Side-chain swaps in a nanobody against a Collinsella helix-turn-helix domain protein

The target is a helix-turn-helix domain protein from Collinsella.

Target sequence: MQLTAKDPTAQLIDELDEVIANFKKRMAEQPMPCGSRALAFAMQAGLPPRMTYNVSDTAKYLGVDVKTLREEHKAGRLAFIIPVGQERGARIKVDEVDRWLAEN

Starting nanobody, numbered sequentially like the target: QVQLQESGGGLVQAGGSLRLSCAASGTRSFFLYMGWYRQAPGKERELVAGIKLGGKTNYADSVKSRFTISRDNAKNTVYLQMNSLKPEDTAVYYCAAAPGFSRSPKYWGQGTQVTVSS

In silico complex, binder last:
Amino acid sequence: MQLTAKDPTAQLIDELDEVIANFKKRMAEQPMPCGSRALAFAMQAGLPPRMTYNVSDTAKYLGVDVKTLREEHKAGRLAFIIPVGQERGARIKVDEVDRWLAEN
Amino acid sequence: QVQLQESGGGLVQAGGSLRLSCAASGTRSFFLYMGWYRQAPGKERELVAGIKLGGKTNYADSVKSRFTISRDNAKNTVYLQMNSLKPEDTAVYYCAAAPGFSRSPKYWGQGTQVTVSS
Repeated sequence: MQLTAKDPTAQLIDELDEVIANFKKRMAEQPMPCGSRALAFAMQAGLPPRMTYNVSDTAKYLGVDVKTLREEHKAGRLAFIIPVGQERGARIKVDEVDRWLAEN
Repeated sequence: QVQLQESGGGLVQAGGSLRLSCAASGTRSFFLYMGWYRQAPGKERELVAGIKLGGKTNYADSVKSRFTISRDNAKNTVYLQMNSLKPEDTAVYYCAAAPGFSRSPKYWGQGTQVTVSS
């Protein structure tokens, strides 16, 4: 029994889904940029590639609340960089996020 | 408001398999921890399996090697693959989620019945 003869719109949707699935599979087979899972997430979230991101952008590319990241930092599980001479603008290194993800 | 909806429960013979799914809605944020708990009639709710955002898992000793928890962050969904089911696995299975440091999950699903017959 062939389903392809029933509805041209449904057939097109199925073909598009297969193409999308194949692209996702090929992307998963690519090496991570600079060996960093966090950097890959950031680029997928539309952020320019960087070695650090502020807390808000880190929350964005991980898909978690900013409060969650602040609580992890307060507990000593996630390190922030606070540059000397700046009062605000804590940043999180992508390799710190990679370590944090691997340990959780 | 956050809602967790379980699916995939049912009746299965001993030795069989089931796959439970739990979809989170009402938020675009991912939880640090998601898990499955179960409760048989007259017993305390117990942890079955948990998974953290980064992929680390934990299991109750009674289900280790038979059950596998996984998550799909793009779909905000957690799964429980249950193999080699035993009558002792009969229970209502609840999905649970914690957004942060909570010792116990903050959000719970309504539950899905799993019944394993001899």

Every structure and every verdict on binding here comes from computation, not from experiment.

The first mutant changes the nanobody's Gly55 to Asn, in CDR2, and is predicted to bind far more weakly. Gly55 makes a backbone-to-backbone hydrogen bond with the target's last residue, Asn104, whereas the mutant has no reliable placement on the target. The loop probably depends on glycine's small size or backbone freedom here.

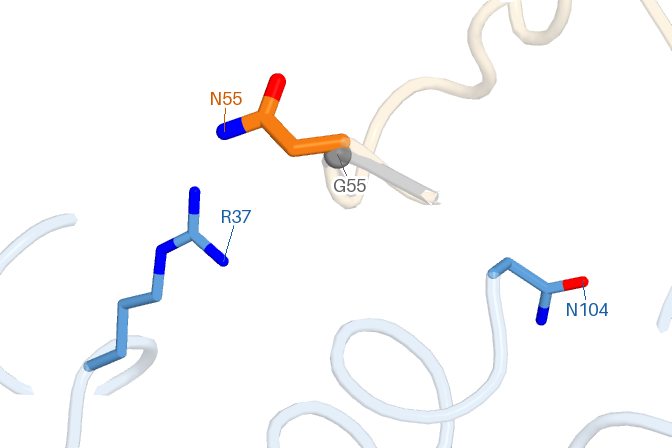
Gly55 to Asn, overlaid on the parent's pose near target Arg37 and Asn104, with the old side chain gray, the new one orange and target residues blue. Dashes in these pictures mark polar contacts in a single prediction; only those that persist from model to model count as bonds in the text.

Swapping Gly100 to Lys in CDR3 is predicted to diminish binding sharply. The glycine has no steady contact with the target, yet with lysine the complex cannot be modelled with confidence. Lost contacts do not explain this; there may simply be no room for a long side chain.

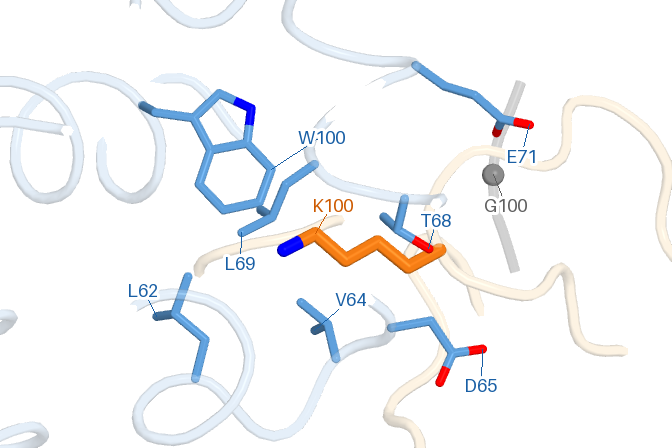
Gly100 to Lys, overlaid on the parent's pose near target Val64, Asp65, Thr68 and Trp100.

Leu53 to Arg, in CDR2, is far inferior by the score. The leucine rests against Trp100 and Leu101 on a target helix, and the arginine mutant finds no dependable pose. A charged group is likely a poor partner for this hydrophobic patch.

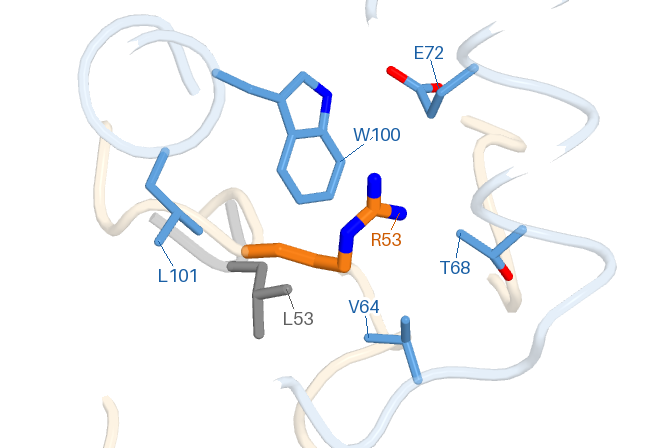
Leu53 to Arg, overlaid on the parent's pose near target Trp100 and Leu101.

In CDR1, Ser29 to Asn is predicted to bind more weakly. The serine hydrogen-bonds to Asp65 in a target loop, while the mutant's placement is uncertain. Asparagine can also donate a hydrogen bond, so its length or geometry may be the difficulty.

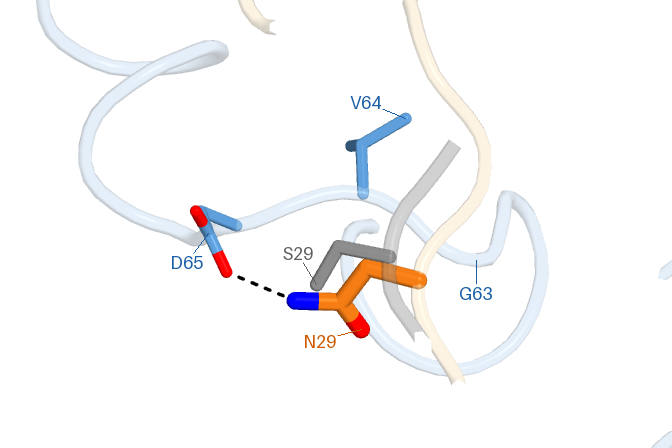
Ser29 to Asn beside target Gly63, Val64 and Asp65.

With Gly54 to Gln, in CDR2, predicted binding falls steeply. The glycine's backbone hydrogen-bonds to the target's Arg37 and to the backbone of its Asn104, and no convincing pose survives the swap. Such a close backbone approach probably leaves little space for a side chain.

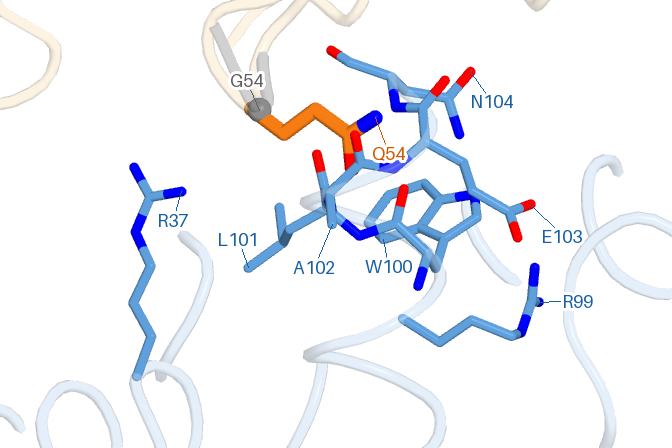
Gly54 to Gln, overlaid on the parent's pose near target Arg37, Leu101 and Asn104.

Lys52 to Leu, also in CDR2, is predicted to bind much more weakly. The lysine lies against the target's Asn104, and the leucine mutant cannot be placed reliably. The polar end of the target chain may suit a flexible, positive side chain better than a branched hydrocarbon.

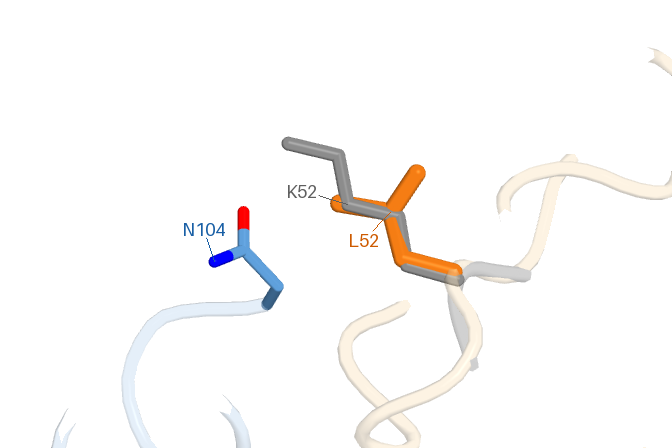
Lys52 to Leu, overlaid on the parent's pose near target Asn104.

Ser29 to Arg is predicted to diminish binding greatly. The serine's hydrogen bond to target Asp65 gives way to an unresolved pose, even though arginine could in principle pair with aspartate. Together with the asparagine result, this suggests that a small side chain matters more here than complementary charge.

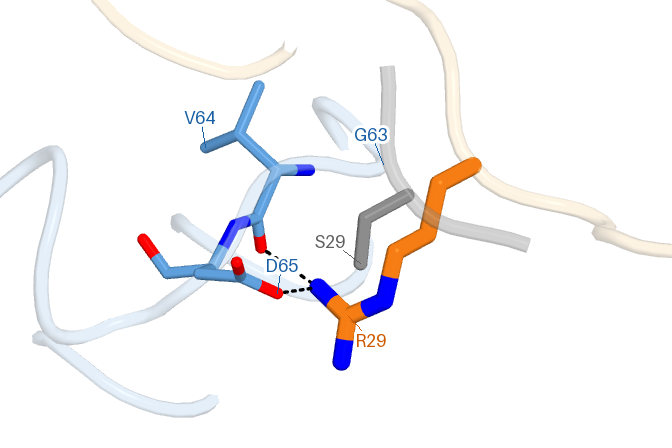
Ser29 to Arg beside target Gly63, Val64 and Asp65.

Phe30 to Asn, in CDR1, is predicted to boost binding. The phenylalanine leans on the target's Gly63 and makes a backbone-to-backbone hydrogen bond with it. Asparagine keeps that bond and uses its side chain to hydrogen-bond to the Gly63 backbone as well. An exposed loop backbone offers polar atoms, which an amide can probably use better than a ring can. This mutant becomes the parent sequence.

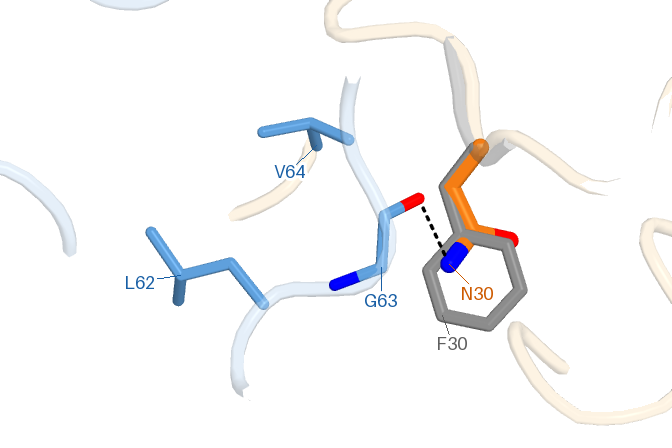
Phe30 to Asn beside target Leu62, Gly63 and Val64.

Pro99 to Leu, in CDR3, is inferior by the score. In the new parent the proline only grazes the target's Thr68, and leucine does no more. The nanobody's Asn30 gains packing on target Gly63 and a hydrogen bond to the backbone of target Leu62, so the contacts do not account for the decline. Leucine may give up proline's rigidity for nothing useful in return.

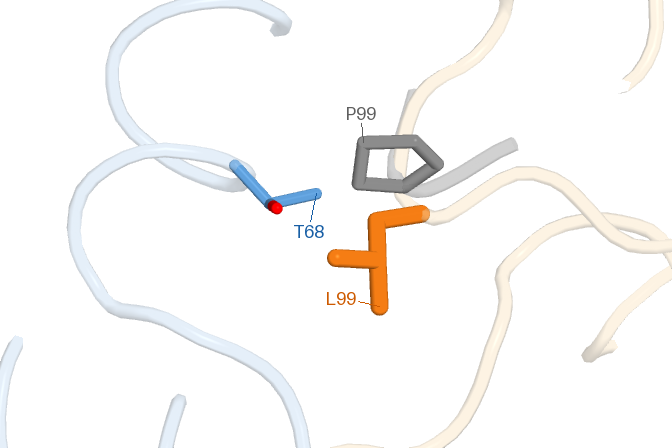
Pro99 to Leu beside target Thr68.

Changing Leu32 to Lys in CDR1 is predicted to weaken binding greatly. The leucine nestles among the target's Thr68, Glu72 and Trp100, and the lysine mutant has no trustworthy pose. Despite the nearby glutamate, the site seems to need a closely fitting nonpolar side chain.

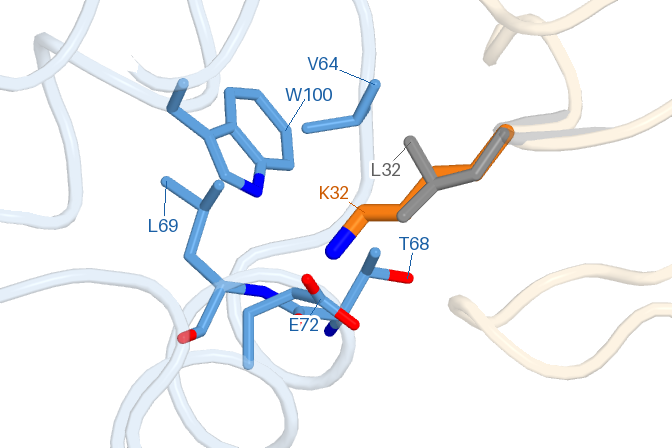
Leu32 to Lys, overlaid on the parent's pose near target Thr68, Glu72 and Trp100.

Pro99 to Asp is far inferior by the score. Like proline, the aspartate just brushes target Thr68. Although the nanobody's Asn30 gains packing on target Gly63, CDR2 loosens: Gly54 and Gly55 lose their backbone hydrogen bonds to target Asn104, and Lys56 leaves target Glu103. Repulsion from acidic target residues such as Asp65 could be shifting the whole nanobody.

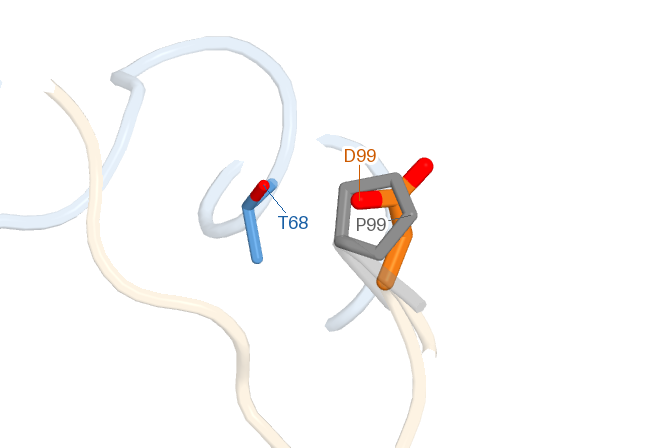
Pro99 to Asp beside target Thr68.

The Gly54 to Ala mutant is predicted to bind more weakly. Glycine's hydrogen bonds to target Arg37 and Asn104 give way to a faint touch on Arg37. The nanobody's Gly55 loses its bond to Asn104 too, though Lys52 gains one to that residue's backbone. Its Leu53 exchanges target Trp100 for Leu62, and Ser29 now rests on target Asp65 without a hydrogen bond. Even a methyl group appears to crowd this site, consistent with the larger predicted loss from glutamine.

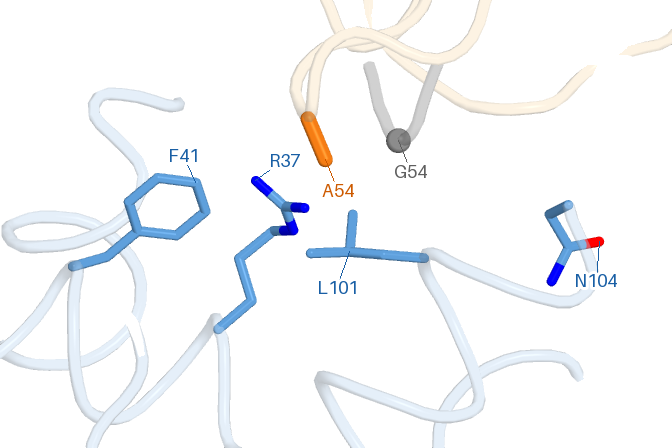
Gly54 to Ala beside target Arg37, Phe41, Leu101 and Asn104.

Leu32 to Ile is predicted to diminish binding severely. In place of leucine's fit against target Thr68, Glu72 and Trp100, there is no settled pose. Isoleucine has the same size but branches closer to the backbone, so shape seems to matter here as well as hydrophobicity.

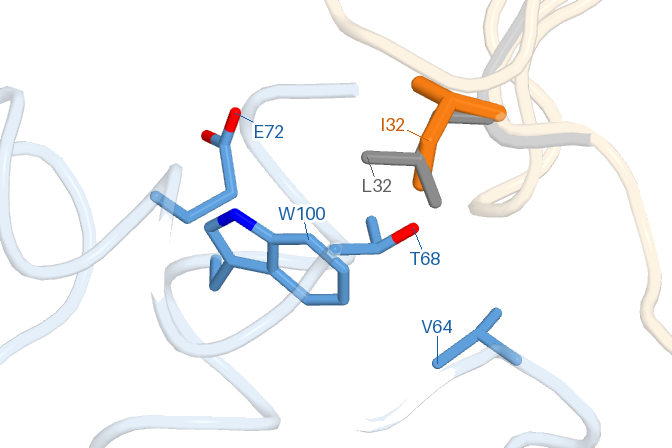
Leu32 to Ile beside target Val64, Thr68, Glu72 and Trp100.

In CDR3, Phe101 to Trp is inferior by the score. In the parent sequence the phenylalanine sits against the target's Glu72, Trp100 and Asn104, whereas tryptophan lies against Arg77 instead. The fused rings probably do not fit the space that phenylalanine occupies.

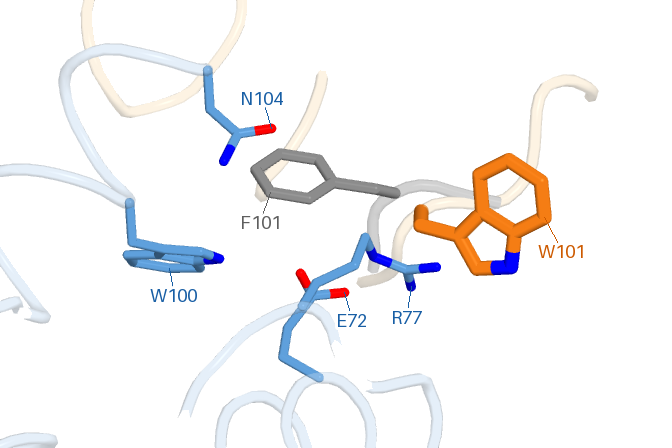
Phe101 to Trp beside target Glu72, Arg77, Trp100 and Asn104.

Phe101 to Tyr is predicted to bind more tightly. Tyrosine keeps phenylalanine's packing on target Trp100 and Asn104, though not on Glu72, and the nanobody's neighboring Ser102 gains a hydrogen bond to target Arg77. The hydroxyl has no evident bond of its own, so the benefit may come from keeping the same ring while the loop settles differently. The swap joins Asn30 in the parent sequence.

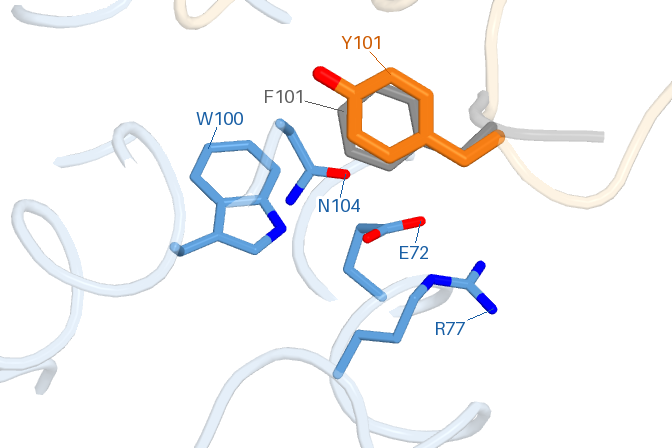
Phe101 to Tyr beside target Glu72, Arg77, Trp100 and Asn104.

Pro99 to Lys is superior by the score. Where proline only skims target Thr68, lysine forms a salt bridge with target Asp65. Charge offers a consistent reading of this position, since neutral leucine scores below proline, negative aspartate far below and positive lysine above. Lys99 is carried into the parent sequence.

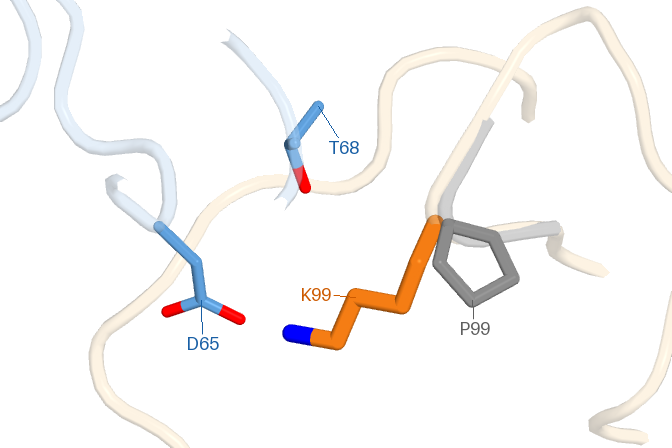
Pro99 to Lys beside target Asp65 and Thr68.

Tyr101 to His is predicted to bind far more weakly. In the current parent the tyrosine contacts target Glu72, Trp100 and Asn104, but histidine lies on Arg77, as tryptophan does. The nanobody also loses Leu32's packing on Glu72, Ser102's hydrogen bond to Arg77 and Arg103's salt bridge with target Glu71. A smaller, more polar ring probably cannot hold the place that phenylalanine and tyrosine fill.

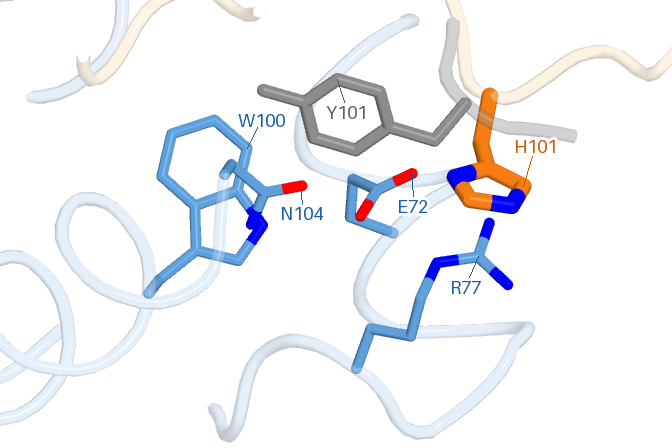
Tyr101 to His beside target Glu72, Arg77, Trp100 and Asn104.

The best design overall carries Phe30 to Asn, Phe101 to Tyr and Pro99 to Lys. It is predicted to bind far more tightly than the starting nanobody, and its interface is modelled with confidence.

Final nanobody: QVQLQESGGGLVQAGGSLRLSCAASGTRSNFLYMGWYRQAPGKERELVAGIKLGGKTNYADSVKSRFTISRDNAKNTVYLQMNSLKPEDTAVYYCAAAKGYSRSPKYWGQGTQVTVSS

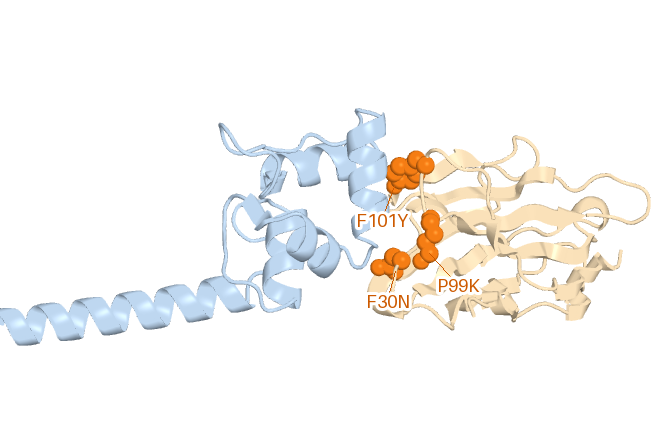
The final complex, with the target pale blue, the nanobody pale orange and the changed side chains Asn30, Lys99 and Tyr101 as orange spheres.

The predictions favor a binder that covers the target's Trp100 with closely fitting side chains: leucine at nanobody positions 32 and 53, and a six-membered aromatic ring, preferably tyrosine, at 101. Along the target's loop from Leu62 to Asp65 they favor polar partners, with a small serine at 29, asparagine at 30 to bond with the backbone, and lysine at 99 to pair with Asp65. At the target's Asn104 they favor Lys52 and the close backbone approach of Gly54 and Gly55. The nanobody's Lys56, Ser102 and Arg103 add modelled contacts with target Asn104, Arg77 and Glu71, respectively, although none is tested by a swap and Arg103 also sits near the like charge of target Lys67.

The predictions disfavor replacing the nanobody's glycines at 54, 55 or 100, enlarging Ser29, or exchanging Lys52 for leucine. They also argue against positive charge at 32 or 53, isoleucine's branching at 32, leucine or especially aspartate at 99, and tryptophan or histidine at 101.